Researcher: The target is a PIN domain-containing protein from Sporolactobacillus terrae, and the site lies mostly on its helices.

Target sequence: MKYKIIVDTNVFIHYFFDGDEASSYLIDHIDDFGRFLFSHNTIGELLYILKKISHEYQFTNEDIEDILHSAVDMFLYGKSVSTKLITVDELPVIRDPDDQMFVELAYAGNADYISSDDKRSGLFDLENAPFSCYTPKEFIKDKQ

Starting 66-residue minibinder: QSEKAVTYARALNNLYNFKVATEGEDSADAVAIRQALAETVVQLLLKLSPKETDLAKEIYKELGKQ

A model of the two together, with the target as the first chain:
């Protein structure tokens, strides 16, 4: 276990619903790279969006339950980091407020990496952050 | 119904934070409580309509503030 890795919700979506090769390699082989980090905010958003998308695709409740339990298994296998004590006003603020929870988690958990496919959120534009941002494809190429 | 789930989740979270503080986040009790909390949210999500699904997100967001 080498790195502390935050995986953005969009990468999980690509994993569960799109069969994205790079996202799947990162998530299925997380132990080759390190350990997931989650906060209550990030796992909450993940479960919410997985339920929402699965319902829109008209999955059965049994299939939805399987997807949600897979995400819970990753959450339990990873490290849960409290963001309660982090001083929110002292953190850099990115363009997309919906993704600010990943900045909070990264600082609270001393993350090494954030993996995301959304280059417009502002996560990739942070200067002097103690963590690096990569897409799953970029991350896998760099660590091969 | 959902109010009772929120009250239960909040109680679990308080116990979780106590066990983390006294025994560490990787302790058997802390892991078990985190699992129960996550399962409570999953079971709630399976019963909620699409409009009500935001409640589960708000539960975890609120727990993150405490």
């Amino acid at each position: 276990m080498k790195y502390k890795i935050i995986v953005d919700t969009n990468v999980f979506i690509h994993y569960f619903f799109d069969g994205d090769e790079a996202s799947s390699y990162l998530i299925d082989h997380i132990d080759d790279f390190g350990r997931f980090l989650f906060s209550h905010n990030t796992i909450g958003e993940l479960l919410y969006i997985l339920k929402k998308i699965s319902h829109e695709y008209q999955f059965t409740n049994e299939d939805i339950e399987d997807i949600l339990h897979s995400a819970v298994d990753m959450f339990l296998y990873g490290k849960s980091v409290s963001t309660k004590l982090i001083t929110v006003d002292e953190l850099p603020v990115i363009r997309d407020p919906d993704d600010q929870m990943f900045v909070e988690l990264a600082y609270a958990g001393n993350a090494d990496y954030i993996s995301s496919d959304d280059k417009r959120s502002g996560l990739f534009d942070l200067e002097n952050a103690p963590f690096s941002c990569y897409t799953p494809k970029e991350f896998i190429k760099d660590k091969q | 119904q959902s109010e009772k789930a929120v009250t239960y989740a909040r109680a679990l979270n308080n116990l979780y934070n106590f066990k983390v503080a006294t025994e560490g986040e990787d302790s058997a009790d802390a892991v078990a409580i985190r699992q129960a909390l996550a399962e409570t949210v999953v079971q709630l999500l399976l019963k909620l309509s699409p409009k009500e699904t935001d409640l589960a997100k708000e539960i975890y967001k609120e727990l993150g503030k405490q």

How do they meet?

Modeller: All structures and outcomes here are computed, not measured. Binder helix 2 sets V42, L45 and L46 against a hydrophobic patch around the target's L68. Helix 3 runs along the target's H40, G44 and Y48. The best design so far serves as the template for each candidate.

Researcher: What about L to I at position 46, with G to L at position 64 in helix 3?

Modeller: Binding is about as likely, by the model. I46 keeps the target's E65 and L68 but loses I64, while L64, like the glycine, only grazes the target. The template stays.

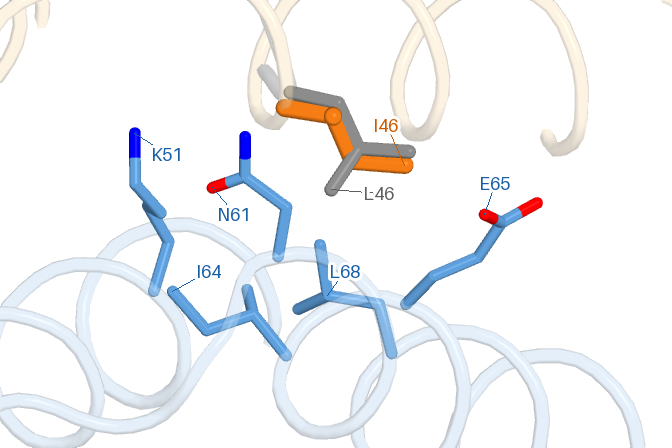
L to I at position 46 (old side chain gray, new orange), with target K51, N61, I64, E65 and L68 in blue. In every panel, a dashed line is a polar contact in that particular model; the description keeps to bonds found in a majority of the models.

Researcher: And K to R at position 65, at the end of helix 3?

Modeller: The model sees no real change, so lysine stays. Either positive side chain merely brushes the target's K84.

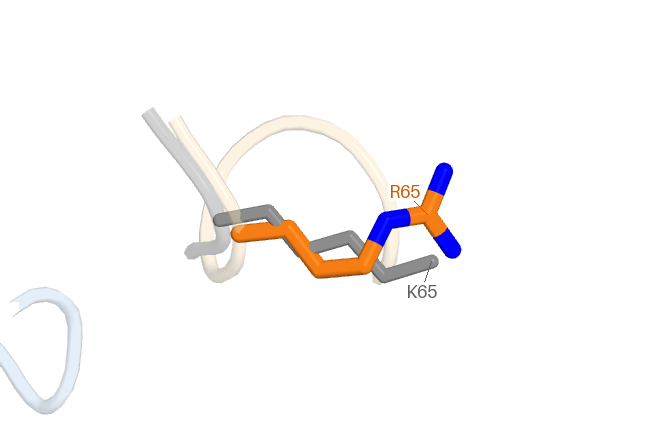
K to R at position 65, with no target residue close enough to draw.

Researcher: What does V to Q at position 42 do?

Modeller: It makes binding far less likely, by the model, and is dropped. Valine rests against the target's L68 and H69; with glutamine, the binder cannot be placed reliably. A polar amide probably suits this hydrophobic patch poorly.

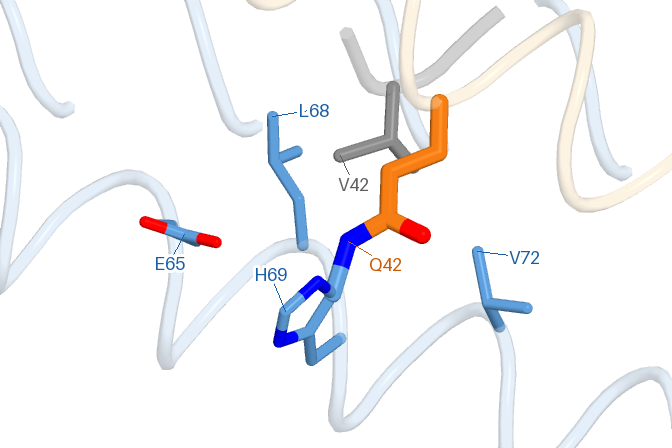
V to Q at position 42, with target E65, L68, H69 and V72.

Researcher: How about D to L at position 54 and K to D at position 65, both in helix 3?

Modeller: The predicted chance of binding holds level. Position 54 trades a hydrogen bond to the target's Y48 for nonpolar contact with it, and D65 has no lasting partner. Neither mutation is kept.

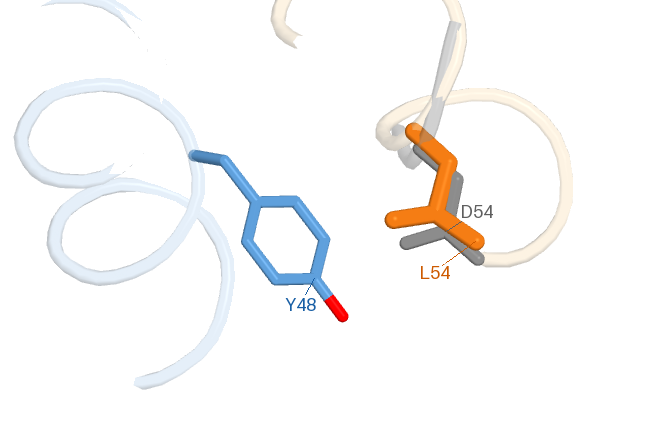
D to L at position 54, with target Y48.

Researcher: In the same helix, D to F at position 54 with Y to R at position 60?

Modeller: This candidate is far less likely to bind, by the model, and is set aside. The template's D54 hydrogen-bonds to target Y48, and its Y60 covers target H40, I43 and G44; the candidate has no dependable placement. Replacing that ring with a charge may be costly, but the mutations are not separated.

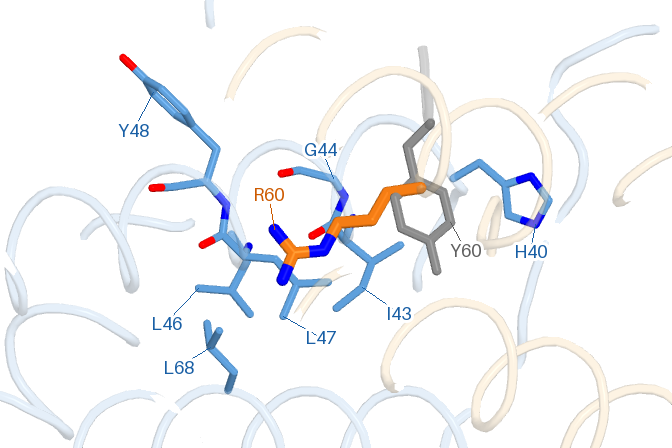
Y to R at position 60, overlaid on the template's pose, with target H40, I43, G44 and Y48.

Researcher: What about V to Y at position 42?

Modeller: By the model, binding becomes far less likely, so valine stays. No convincing complex forms. Tyrosine may be too bulky for the space valine fills beside the target's L68 and H69.

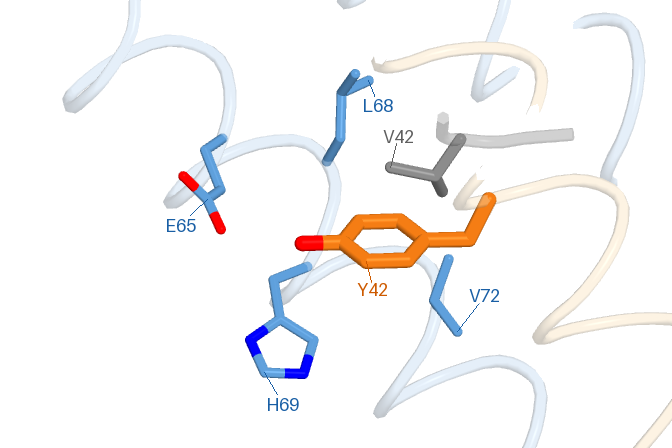
V to Y at position 42, with target E65, L68, H69 and V72.

Researcher: And G to K at position 64?

Modeller: The model rates it far less likely to bind, and it is discarded. Glycine skims the target's H40, T83 and K84, whereas lysine leaves the binder's placement uncertain. Leucine is tolerated here in a paired mutation, so charge near the target's K84 seems a likelier cause than size alone.

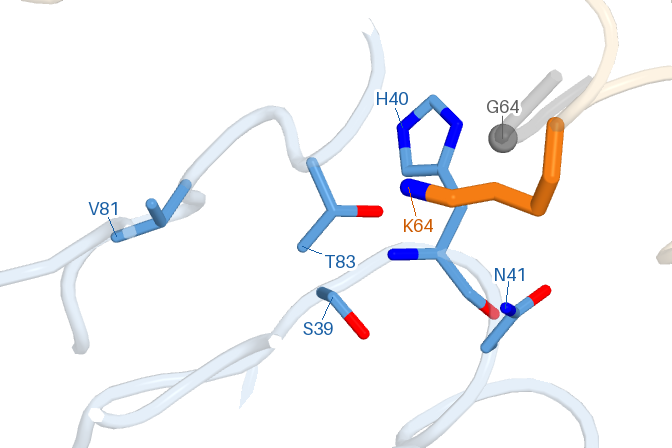
G to K at position 64, overlaid on the template's pose, with target S39, H40, N41, V81 and T83.

Researcher: In helix 1, what about Y to H at position 16?

Modeller: This candidate is more likely to bind, by the model, and becomes the template. Tyrosine grazes the target's H40 and S80, while histidine has no steady contact. Elsewhere, binder Q43 gains a hydrogen bond to target E65, but binder R34 and A38 lose target L76 and F75, respectively. These contacts do not clearly explain the gain.

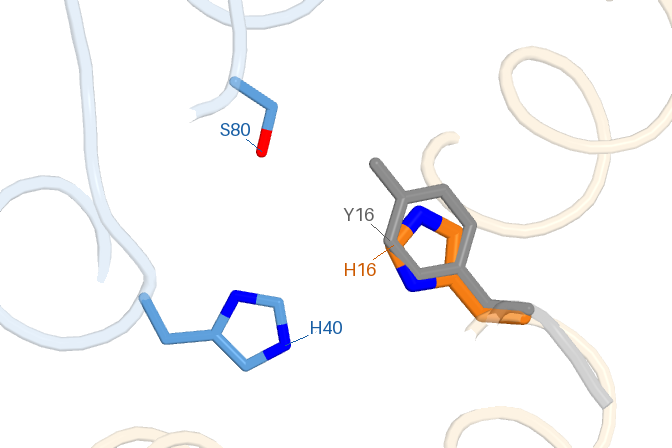
Y to H at position 16, with target H40 and S80.

Researcher: What of Q to K at position 35 in helix 2, with K to R at position 57 in helix 3?

Modeller: Together they make binding more likely, by the model, and both join the template. Position 35 still touches the target's L76. R57 keeps lysine's salt bridge to target E45 and contact with Y48, and now also lies against E45. Binder V42 and L46 pick up target L47 and L68, respectively. Arginine's broad, flat charged group may fit better, though neither mutation can be credited alone.

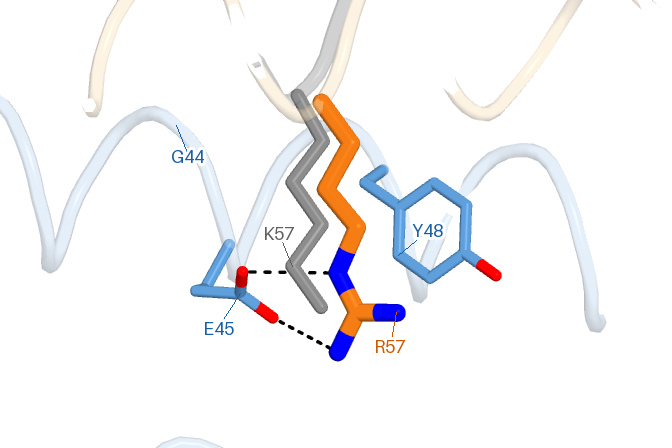
K to R at position 57, with target G44, E45 and Y48.

Researcher: And H to F at position 16?

Modeller: Binding is less likely, by the model, so histidine stays. Phenylalanine adds contact with the target's H40, and binder A38 regains target F75, but binder V42 loses target L47 and R57 no longer lies against target E45. Since tyrosine also trails histidine, a larger ring here may seat the other helices less well.

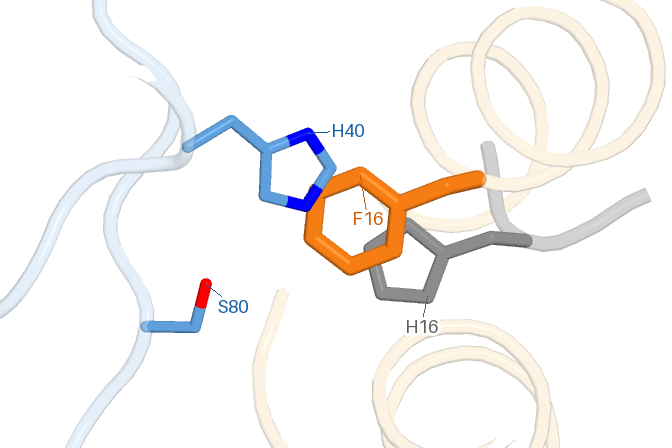
H to F at position 16, with target H40 and S80.

Researcher: What about D to E at position 26, in a loop?

Modeller: It is no more or less likely to bind, by the model, and is not kept. Both acids form a salt bridge with the target's R35, so the extra length seems immaterial.

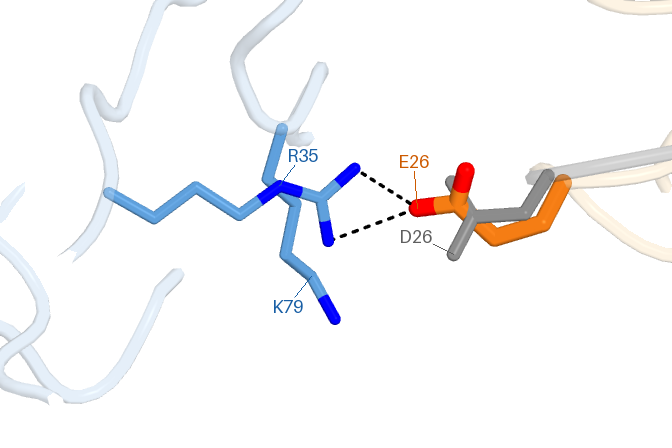
D to E at position 26, with target R35 and K79.

Researcher: How about L to Q at position 46 with R to Q at position 57?

Modeller: The model finds binding far less likely, and the template stands. Leucine meets the target's I64, E65 and L68, and arginine its E45 and Y48; with the glutamines, no reliable arrangement emerges. Losing hydrophobic contact, the salt bridge or both could be responsible.

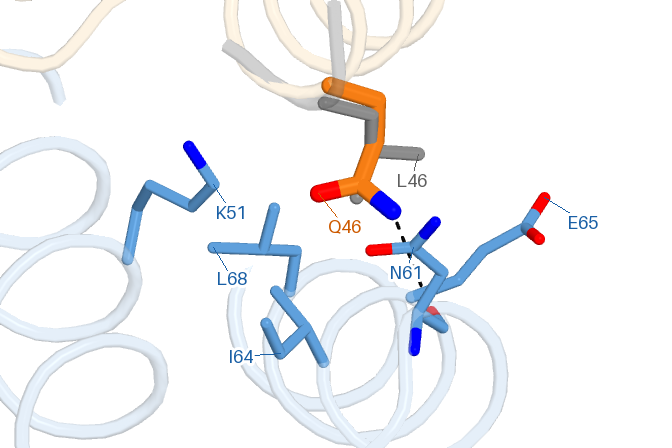
L to Q at position 46, with target K51, N61, I64, E65 and L68.

Researcher: And L to M at position 37, in helix 2?

Modeller: The modelled likelihood of binding hardly moves, so leucine remains. Flexible methionine settles against the target's H40, which leucine only brushes, but binder V42 and L46 lose target L47 and L68, perhaps offsetting that.

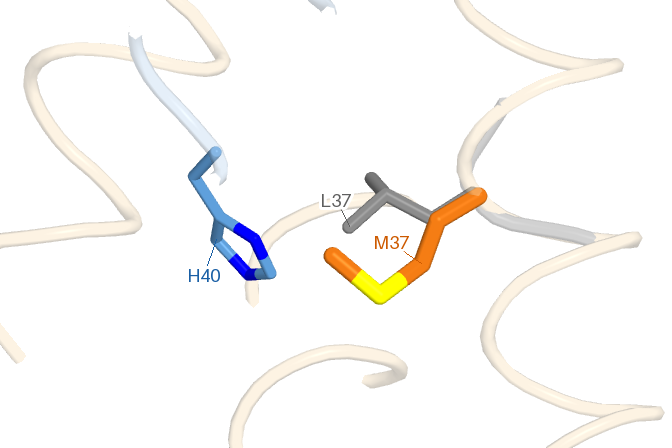
L to M at position 37, with target H40.

Researcher: What does K to A at position 65 do?

Modeller: It leaves binding about as likely, by the model, and is not adopted. The faint touch on the target's K84 disappears, as do some helix 2 contacts, including Q43's hydrogen bond to target E65. This side chain appears to matter little.

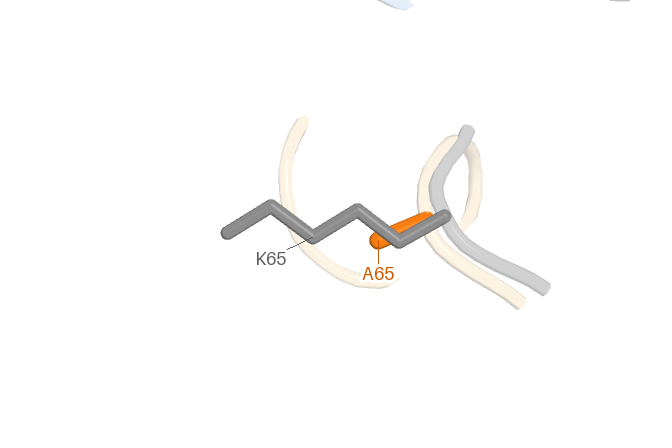
K to A at position 65, with no target residue close enough to draw.

Researcher: In helix 2, V to Y at position 41 with V to D at position 42?

Modeller: That candidate is far less likely to bind, by the model, and is dropped. V41 grazes the target's L47, and V42 sits against its L47, L68 and H69; the mutated binder finds no trustworthy position. Burying a charge at 42 is a plausible cause, though the bulky Y41 may contribute.

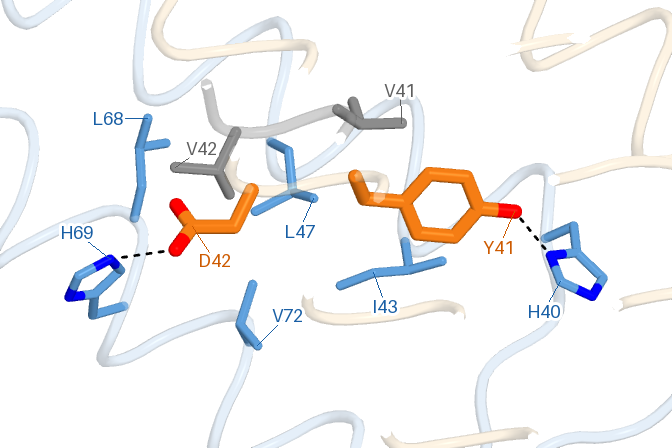
V to Y at position 41 and V to D at position 42, with target H40, I43, L47, L68, H69 and V72.

Researcher: What about T to L at position 53, in helix 3?

Modeller: By the model, it is far more likely to bind, and it becomes the template. Threonine contacts the target's Y48; leucine also reaches its K51 and K52, plausibly along their nonpolar stems. The binder shifts, bringing L12, N13 and L15 of helix 1 onto target L47, H40 and F75, respectively. Binder R34 leaves target F75 and S80, and binder K35 leaves target L76. The gain may reflect this whole rearrangement.

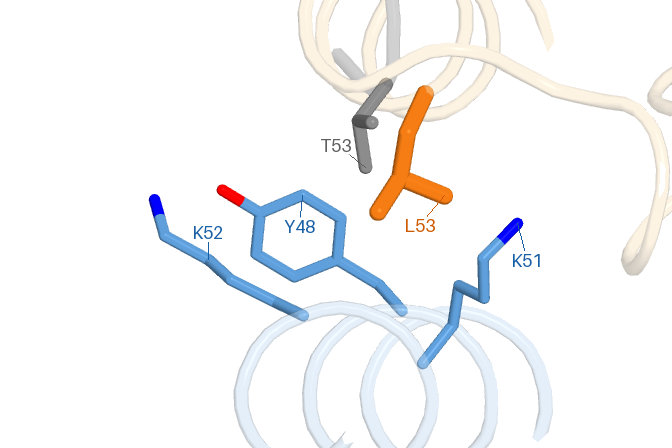
T to L at position 53, with target Y48, K51 and K52.

Researcher: Which design is best overall?

Modeller: The one carrying H16, K35, L53 and R57: QSEKAVTYARALNNLHNFKVATEGEDSADAVAIRKALAETVVQLLLKLSPKELDLAREIYKELGKQ

It is far more likely to bind than the start, by the model, and its interface is confidently predicted. Its H16 now rests against the target's S39, H40 and S80.

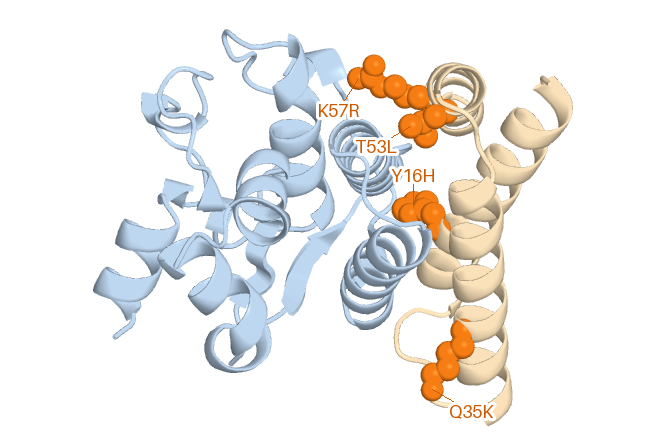
The final complex, target pale blue and binder pale orange, with side chains that differ from the start as orange spheres.

Researcher: What does this target want from a binder?

Modeller: The predictions favor a hydrophobic center: compact valine at 42 and leucines at 45 and 46 around the target's L68, plus leucine at 53 against its Y48, K51 and K52. In the favored design, a positive side chain at 57 pairs with target E45, and tyrosine at 60 covers target H40 and G44, though neither position is changed alone. Histidine is preferred to larger rings at 16, and helix 1 extends the interface across the target's F75 and S80.

Position 65 tolerates varied side chains, and 26 accepts either acid. The predictions argue against polar or bulky residues at 42, lysine at 64, paired glutamines at 46 and 57, and phenylalanine at 54 combined with arginine at 60.